Side-chain swaps in an antibody Fv against RsfS

The target is the ribosomal silencing factor RsfS from the PVC group.

Target sequence: MDVMMTAEEQARRIAQALEDCKGTDVKVYDVRGKSALADFYVVATGAAAPHLKALIAASQRAMKEAGVASYRTSGDPESGWIVVDYIDVIVHVFSPEARAYYALEKLWV

Starting Fv, with its heavy (H:) and light (L:) chains each numbered sequentially: VH: EVQLVESGGGLVQPGGSLRLSCAASGYTFTDMAMNWVRQAPGKGLEWVGIIRVDTGKTRYNQKFKDRFTISVDKSKNTLYLQMNSLRAEDTAVYYCARTLGIIAQLVLDYWGQGTLVTVSS VL: DIQMTQSPSSLSASVGDRVTITCRASKTILYFVAWYQQKPGKAPKLLIYSADNLQSGVPSRFSGSGSGTDFTLTISSLQPEDFATYYCQQTVLVPATFGQGTKVEIK

The predicted pose of the binder on its target:
Amino acid sequence: MDVMMTAEEQARRIAQALEDCKGTDVKVYDVRGKSALADFYVVATGAAAPHLKALIAASQRAMKEAGVASYRTSGDPESGWIVVDYIDVIVHVFSPEARAYYALEKLWV
Amino acid sequence: EVQLVESGGGLVQPGGSLRLSCAASGYTFTDMAMNWVRQAPGKGLEWVGIIRVDTGKTRYNQKFKDRFTISVDKSKNTLYLQMNSLRAEDTAVYYCARTLGIIAQLVLDYWGQGTLVTVSS
Amino acid sequence: DIQMTQSPSSLSASVGDRVTITCRASKTILYFVAWYQQKPGKAPKLLIYSADNLQSGVPSRFSGSGSGTDFTLTISSLQPEDFATYYCQQTVLVPATFGQGTKVEIK
Repeated sequence: MDVMMTAEEQARRIAQALEDCKGTDVKVYDVRGKSALADFYVVATGAAAPHLKALIAASQRAMKEAGVASYRTSGDPESGWIVVDYIDVIVHVFSPEARAYYALEKLWV
Repeated sequence: EVQLVESGGGLVQPGGSLRLSCAASGYTFTDMAMNWVRQAPGKGLEWVGIIRVDTGKTRYNQKFKDRFTISVDKSKNTLYLQMNSLRAEDTAVYYCARTLGIIAQLVLDYWGQGTLVTVSS
Repeated sequence: DIQMTQSPSSLSASVGDRVTITCRASKTILYFVAWYQQKPGKAPKLLIYSADNLQSGVPSRFSGSGSGTDFTLTISSLQPEDFATYYCQQTVLVPATFGQGTKVEIK
């Protein structure tokens, strides 16, 4: 019987992939009991639109290698905010300006 | 056209059990999350819980977690609410509702007509 | 749990009036609020999501605004079909929570 990755293990795997792809200020938030939609959030900063794209691709590769199949992606690299839904984990990548403006992390602290 | 139709409501004695159904049509059932929301007579709205239809992953209002169970039958496009150990305070109209397909938000874009559950001795 | 407090609990207004309903969250929810209309004996109907986005098919006299903890639903010129109860909901934290409702009645 194959061992399935927990949501926490998925979040840590994604965070590592984002760091390896030079994402900055990578944070993992345990939102179990706080969020209606996920168990963990992973948040990271990229320098510009091409970098946001690369960060998302890195997370997608890491999750594909771990056998996590379906997901949804929303947002626009040029807007400075992209969201990926891996079911138990939601990933947010921001430009520096968008991260400060939306202040999403205030919901979880 | 999206349609959600609840059924299975009725009169039940305190301590009893009841299973509600919600038949969904007009969209790809597995693409969306589904919710139960209730409304006691003359009162406001109270969220019961959500299920991600594709995975079966549920989240509950902690108030109900030990007594109420949300499930789906993907082959019948049907959402269920199993209610156990019912109390008079559970008397309400029960709605099923679909989450709008925007990521990270629990917005309820389509609702059924509701089914009434009355818990009375 | 995040408390959503609506004000007023009820109001009386005439057709053509501008109506404003407010909703306050007990903690910042950024822009994660939805507004619903409910007529007697009917299910709620989504009007506004993400604070200021009008749902498809909702008349343009409805609008939403606000961020952080304070949010407003406005009906620019009240119509006979707008007499109903209105609810706000925070859409991001568990449990999802609704305001207590604001009943809009004919004056």

Every structure and outcome described here is a computational prediction rather than a measurement.

The first trial puts phenylalanine in place of L:Tyr31 and histidine in place of L:Phe32. Placed in the starting design, these swaps shift predicted binding sharply for the worse. In CDR-L1, the original tyrosine rests against target Trp81 and Tyr102, and the original phenylalanine against target Leu104 and Leu107. Histidine may be too polar for those leucines, but the variant yields no reliable model of the complex, and neither swap can be blamed alone.

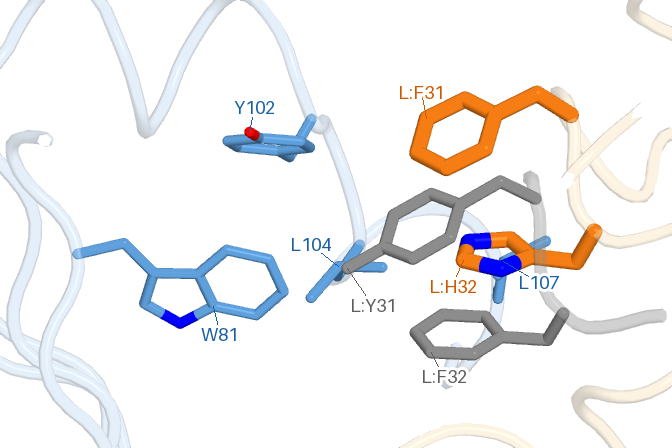
Phenylalanine in place of L:Tyr31 and histidine in place of L:Phe32, with old side chains gray, new ones orange, and target Trp81, Tyr102, Leu104 and Leu107 blue. Dashes in these pictures mark polar contacts in a single prediction; the text goes by what most predictions agree on, which may be fewer bonds.

Trial 2 tests serine in place of H:Lys57. Against the starting design, this variant loses heavily on predicted affinity. The lysine reaches from CDR-H2 to form salt bridges with target Asp39 and Asp88. Serine is short and uncharged, and with it the Fv cannot be positioned with confidence, which suggests that this charge pairing is an important anchor.

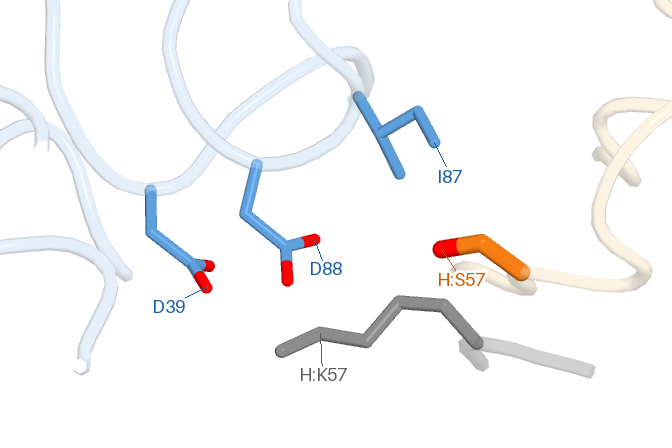
Serine in place of H:Lys57, with target Asp39, Ile87 and Asp88.

Trial 3 puts serine in place of H:Asp54, also in CDR-H2. Predicted binding after the swap is improved. Both side chains only graze target Ile87, so direct contacts do not explain the gain. Removing a negative charge may help a loop that faces target Asp39, Asp85 and Asp88. H:Ser54 is carried forward.

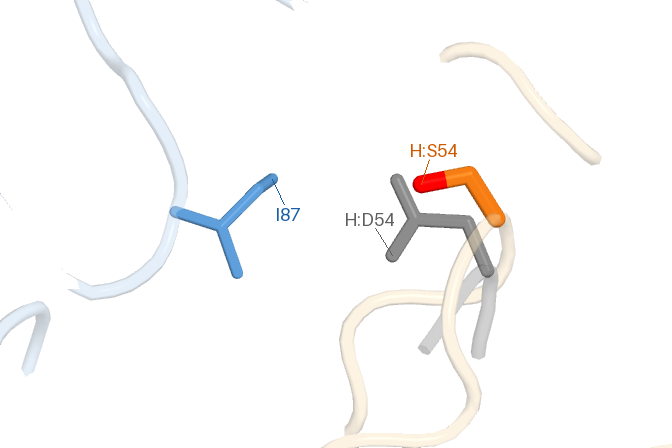
Serine in place of H:Asp54, beside target Ile87.

Trial 4 combines methionine in place of L:Tyr31 with leucine in place of L:Val92. The computed effect on binding, judged against the best design so far, is a large reduction. The tyrosine lies against target Trp81, while the valine, in CDR-L3, touches target Leu107 and shares a backbone hydrogen bond with target Ala36. No dependable binding arrangement emerges for the variant. The missing ring, the extra bulk at L:92, or both could be responsible.

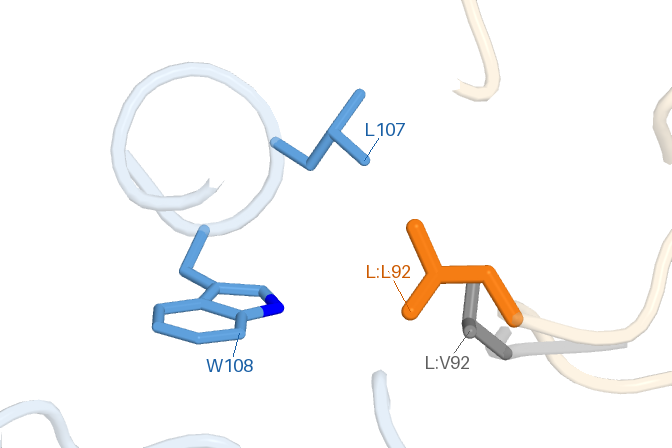
Leucine in place of L:Val92, with target Leu107 and Trp108.

Trial 5 tests tyrosine in place of L:Leu30 in CDR-L1. With the best design so far as the baseline, the swap keeps predicted affinity about level. Leucine contacts target Leu104, Lys106 and Leu107, and tyrosine exchanges Leu104 for Ala103. Elsewhere, H:Arg59 loses target Leu37 and L:Leu93 loses target Trp108. The ring may cover enough surface to offset these losses, but the leucine stays.

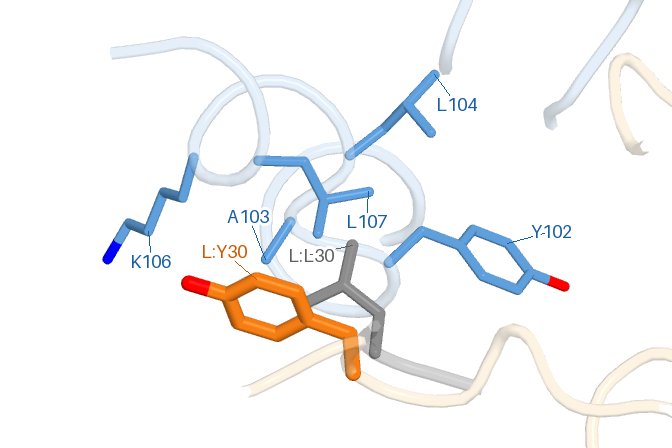
Tyrosine in place of L:Leu30, with target Ala103, Leu104, Lys106 and Leu107.

Trial 6 pairs serine in place of H:Ile103 with isoleucine in place of L:Leu93. Introduced into the best design so far, they shift modelled binding unfavorably. Beforehand, H:Ile103 in CDR-H3 only skims target Ser74, and L:Leu93 in CDR-L3 leans on target Trp108. Afterward the Fv sits differently, with the serine loosely near target Ser35, Leu37, Tyr41, Leu107 and Trp108, and L:Ile93 against target Tyr101. The loss cannot be assigned to a single swap or contact.

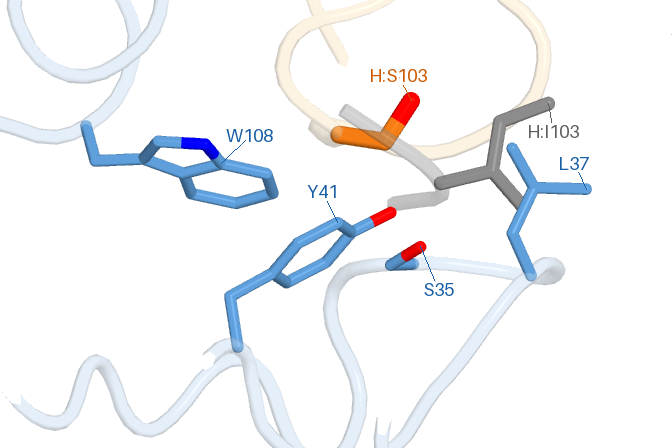
Serine in place of H:Ile103, with the old binder laid onto the new pose near target Ser35, Leu37, Tyr41 and Trp108.

Trial 7 puts proline in place of H:Leu106 in CDR-H3. Against the best design so far, the variant loses by a wide margin on predicted affinity. The leucine makes only glancing contact with target Ala36 and Leu37, yet the proline variant has no convincing bound model. Proline restricts the backbone and lacks an amide hydrogen, so a distorted loop is a plausible cause.

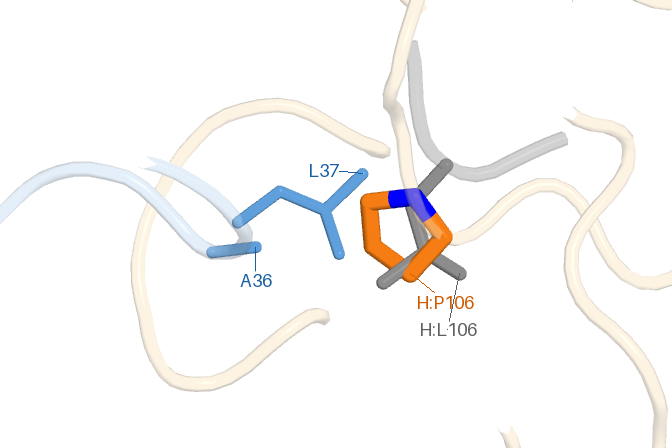
Proline in place of H:Leu106, near target Ala36 and Leu37.

Trial 8 introduces arginine in place of H:Thr55 and aspartate in place of H:Ala104. Binding after these swaps is predicted to improve. The arginine keeps the threonine's contact with target Ile87 and adds positive charge to CDR-H2, which may suit the nearby target aspartates. In CDR-H3, H:104 trades target Ile90 for His92, and H:Ile103 settles against target Ser74. The trial does not separate the swaps, and both are carried forward.

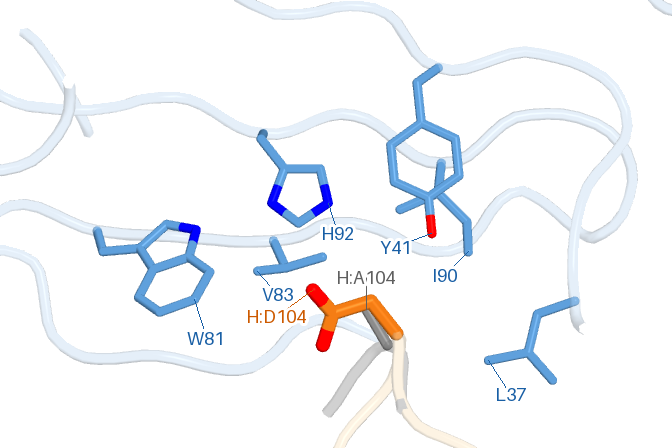
Aspartate in place of H:Ala104, with target Leu37, Tyr41, Trp81, Val83, Ile90 and His92.

Trial 9 tests tryptophan in place of H:Arg59 in CDR-H2. Its effect on predicted binding, relative to the best design so far, is a steep reduction. Arginine forms a salt bridge with target Asp39 and a hydrogen bond to the backbone of target Ala38. Tryptophan covers target Ala36, Leu37 and Ala38 but makes neither polar link. H:Asp104 also loses target His92, and L:Val92 its hydrogen bond to target Ala36. Nonpolar contact appears a poor substitute for charge pairing here.

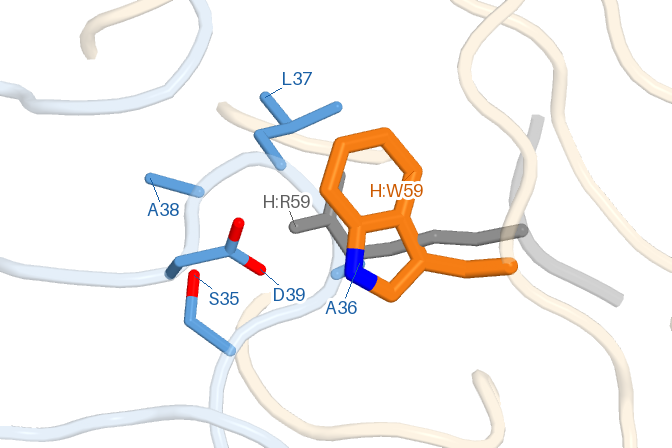
Tryptophan in place of H:Arg59, along target Ser35 through Asp39.

Trial 10 combines tyrosine in place of H:Ile50 with leucine in place of L:Val92. Taking the best design so far as the baseline, the pair greatly lowers expected affinity. In CDR-H2, the isoleucine just brushes target Ala36 and Leu37, whereas tyrosine presses on Ala36 and hydrogen bonds to its backbone. The leucine preserves the valine's links to target Ala36 and Leu107. These contacts do not explain the drop, although crowding by the larger side chains is possible.

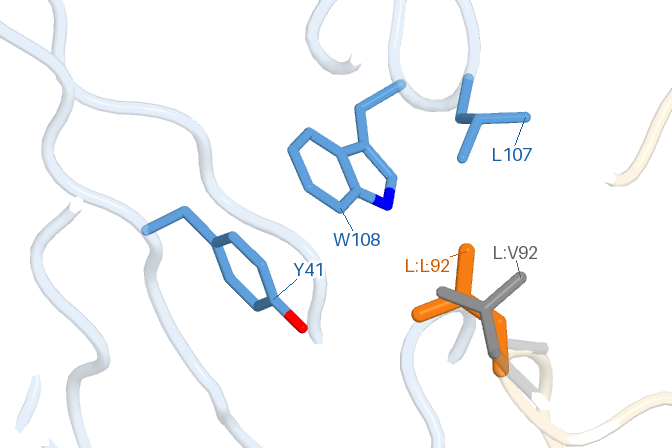
Leucine in place of L:Val92, with target Tyr41, Leu107 and Trp108.

Trial 11 puts tryptophan in place of both L:Phe32 and L:Leu93. In the best design so far, these swaps move predicted binding downward. L:Trp32 still meets target Leu104 and Leu107, and L:Trp93 keeps target Trp108 while reaching Lys34 and Leu107. L:Val94 gains contact with target Ala36, but L:Val92 loses its backbone hydrogen bond to that residue. The larger rings may disturb the backbone fit of CDR-L3, so touching more of the target need not help.

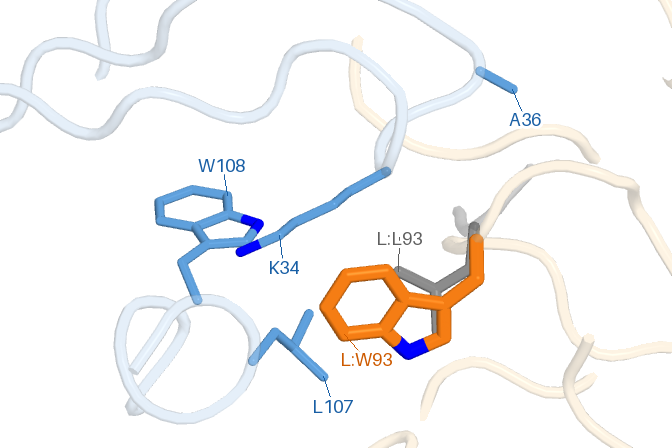
Tryptophan in place of L:Leu93, with target Lys34, Ala36, Leu107 and Trp108.

Trial 12 puts aspartate in place of both H:Ser54 and L:Val92. The variant loses to the best design so far on computed affinity. H:54 moves from target Tyr71 to Ile87, while L:92 gives up its hydrogen bond to target Ala36 and its close contact with Leu107. H:Ile50 and H:Arg52 gain contacts, but H:Ile103 comes away from target Arg72, Ser74 and Asp85. Trial 3 already argues against H:Asp54, and a charge beside target Leu107 may add to the cost.

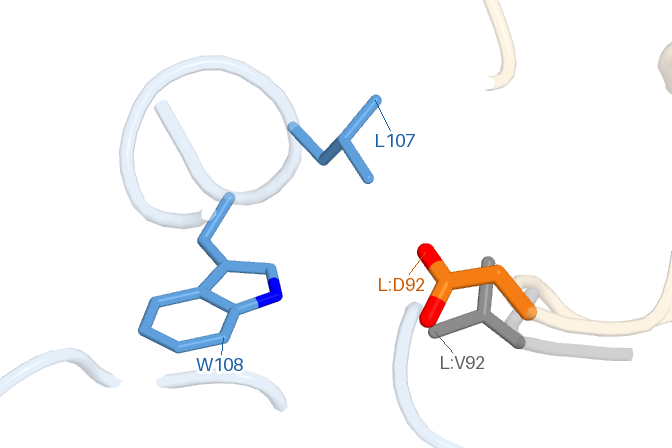
Aspartate in place of L:Val92, with target Leu107 and Trp108.

Trial 13 tests glycine in place of H:Asp104. Modelled binding after this swap is stronger than in the best design so far. Aspartate lies against target His92, whereas glycine has only faint contact with target Leu37, Tyr41 and Ile90. L:Val94 also gains contact with target Ala36. Glycine may avoid the cost of burying a charge in largely nonpolar surroundings, or let CDR-H3 bend more comfortably. H:Gly104 is carried forward.

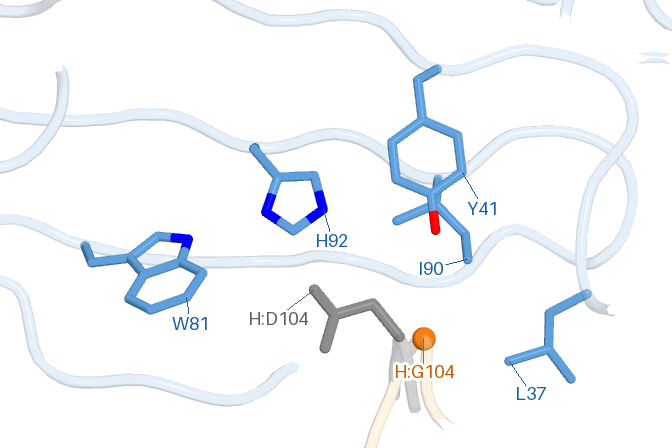
Glycine in place of H:Asp104, with target Leu37, Tyr41, Trp81, Ile90 and His92.

Trial 14 pairs aspartate in place of H:Arg55 with alanine in place of H:Gly104. Judged against the best design so far, the predicted effect is a large reduction in binding. Here the arginine forms a salt bridge with target Asp88, hydrogen bonds to the backbone of Tyr86 and rests on Ile87. The variant docks differently, with no lasting contact from the aspartate and with the alanine against target Tyr41. Repulsion from target Asp88 is a likely contributor, though the swaps are not tested apart.

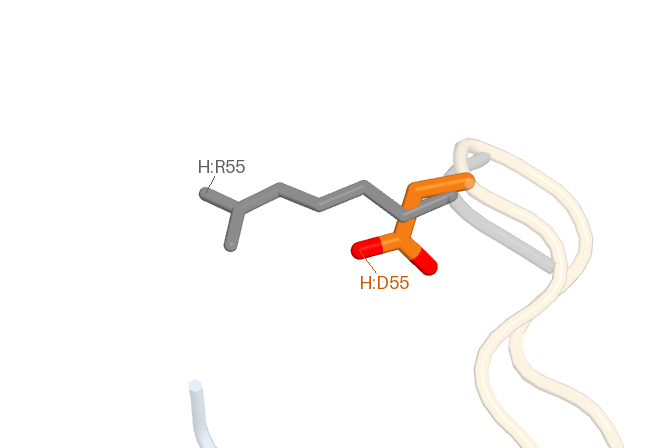
Aspartate in place of H:Arg55, with the old binder laid onto the new pose and no target residue close enough to draw.

Trial 15 tests aspartate in place of L:Leu30. From the baseline of the best design so far, it lowers predicted affinity sharply. Leucine nestles against target Leu104 and Leu107, but aspartate reaches only Ala103, probably because a carboxylate suits that hydrophobic patch poorly. The heavy chain is affected too. Although H:Trp47 and H:Ile102 gain contacts, H:Asp31 loses its hydrogen bond to target Arg72, and H:Ile103 leaves target Arg72 and Thr73.

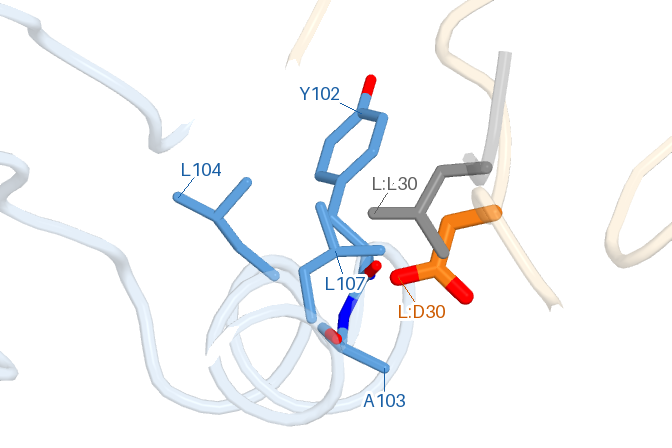
Aspartate in place of L:Leu30, with target Tyr102, Ala103, Leu104 and Leu107.

Trial 16 puts alanine in place of H:Ser54. Placed in the best design so far, it leaves predicted binding about where it was. Both residues sit against target Tyr71, so the serine hydroxyl seems dispensable. This supports the inference that the gain in trial 3 comes from removing the aspartate. Serine is retained.

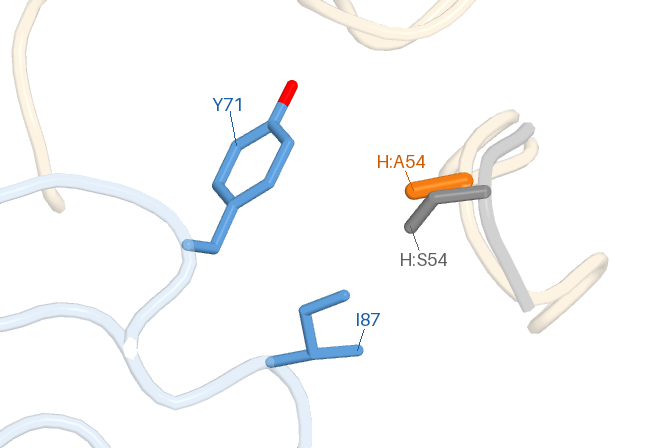
Alanine in place of H:Ser54, with target Tyr71 and Ile87.

Trial 17 tests glutamine in place of L:Leu30. Against the best design so far, this variant loses on expected affinity. Glutamine keeps target Leu107 but exchanges Leu104 for Ala103, and among other rearrangements H:Arg59 shifts from target Ala38 toward Ser35. Tyrosine also gives up target Leu104 yet ties in trial 5, so polarity is the likelier explanation. Large, mostly nonpolar side chains fare best here, neutral polar glutamine worse, and charged aspartate much worse.

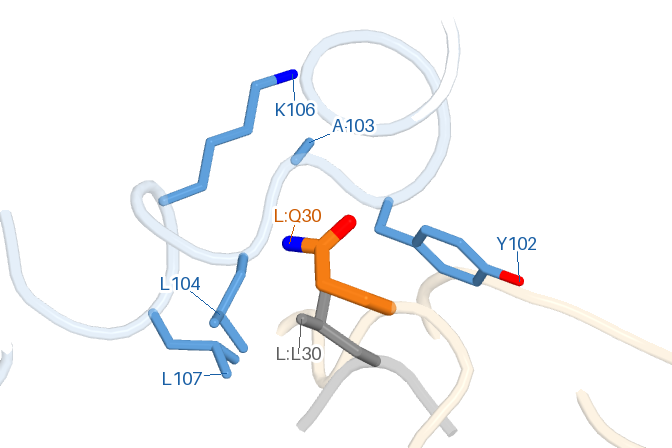
Glutamine in place of L:Leu30, with target Ala103, Leu104, Lys106 and Leu107.

Trial 18 combines isoleucine in place of L:Leu30 with asparagine in place of L:Tyr31. Predicted binding after the swaps is reduced relative to the best design so far. Isoleucine preserves the contacts with target Leu104 and Leu107, but asparagine finds no stable partner where tyrosine meets target Trp81. H:Ile103 also loses target Ile90. The contacts point toward the missing ring, without excluding a cost from the isoleucine.

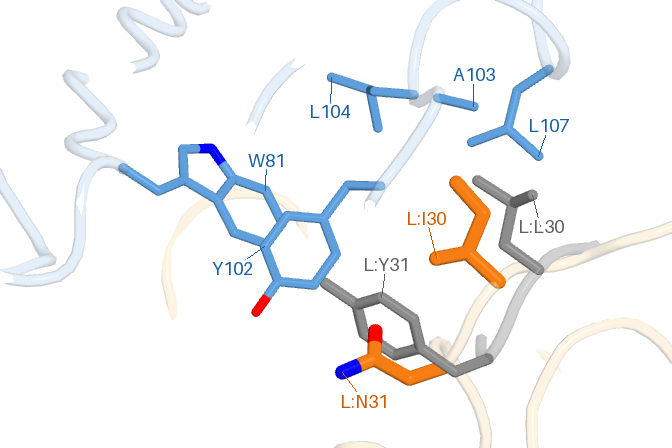
Isoleucine in place of L:Leu30 and asparagine in place of L:Tyr31, with target Trp81, Tyr102, Leu104 and Leu107.

The best design overall is that of trial 13, with serine in place of H:Asp54, arginine in place of H:Thr55 and glycine in place of H:Ala104. Its interface is modelled with confidence, and it is predicted to bind far better than the starting Fv.

Final sequence: VH: EVQLVESGGGLVQPGGSLRLSCAASGYTFTDMAMNWVRQAPGKGLEWVGIIRVSRGKTRYNQKFKDRFTISVDKSKNTLYLQMNSLRAEDTAVYYCARTLGIIGQLVLDYWGQGTLVTVSS VL: DIQMTQSPSSLSASVGDRVTITCRASKTILYFVAWYQQKPGKAPKLLIYSADNLQSGVPSRFSGSGSGTDFTLTISSLQPEDFATYYCQQTVLVPATFGQGTKVEIK

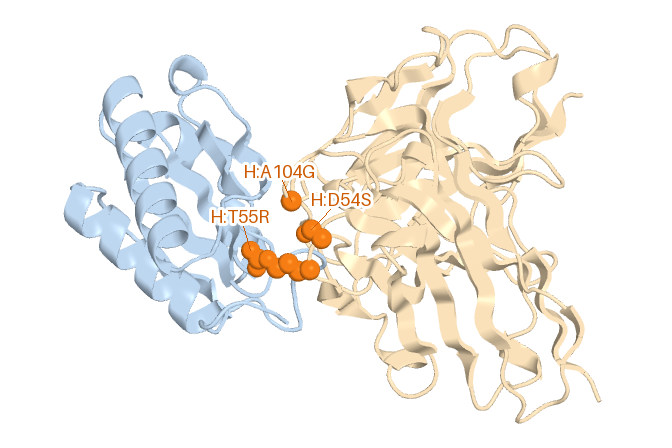
The whole final complex, with the target pale blue, the binder pale orange and the side chains that differ from the start as orange spheres.

The predictions favor a binder that presents positive charge to the target's acidic patch. In CDR-H2, H:Arg52 pairs with target Asp85, H:Arg55 with Asp88, H:Lys57 with Asp39 and Asp88, and H:Arg59 with Asp39. Among them, H:54 is best served by a small neutral residue such as serine or alanine. In CDR-H3, H:Ile103 spreads over target strand residues including Arg72, Val83 and Ile90, and glycine is preferred to aspartate at H:104.

On the light chain, the predictions favor hydrophobic side chains that fit without excess bulk. L:Leu30 and L:Phe32 cover the target's helical Leu104 and Leu107, and L:Tyr31 sets its ring against target Trp81. L:Val92, L:Leu93 and L:Val94 supply modest aliphatic groups against target Leu107, Trp108 and the loop from Gly33 to Ala36, along with backbone hydrogen bonds to that loop. The changes to avoid are removing the positive charges of CDR-H2, putting aspartate at H:54 or H:55, placing proline at H:106, and facing the target's leucines with strongly polar groups. Paired swaps also suggest caution about replacing L:Tyr31 or enlarging the residues around target Ala36.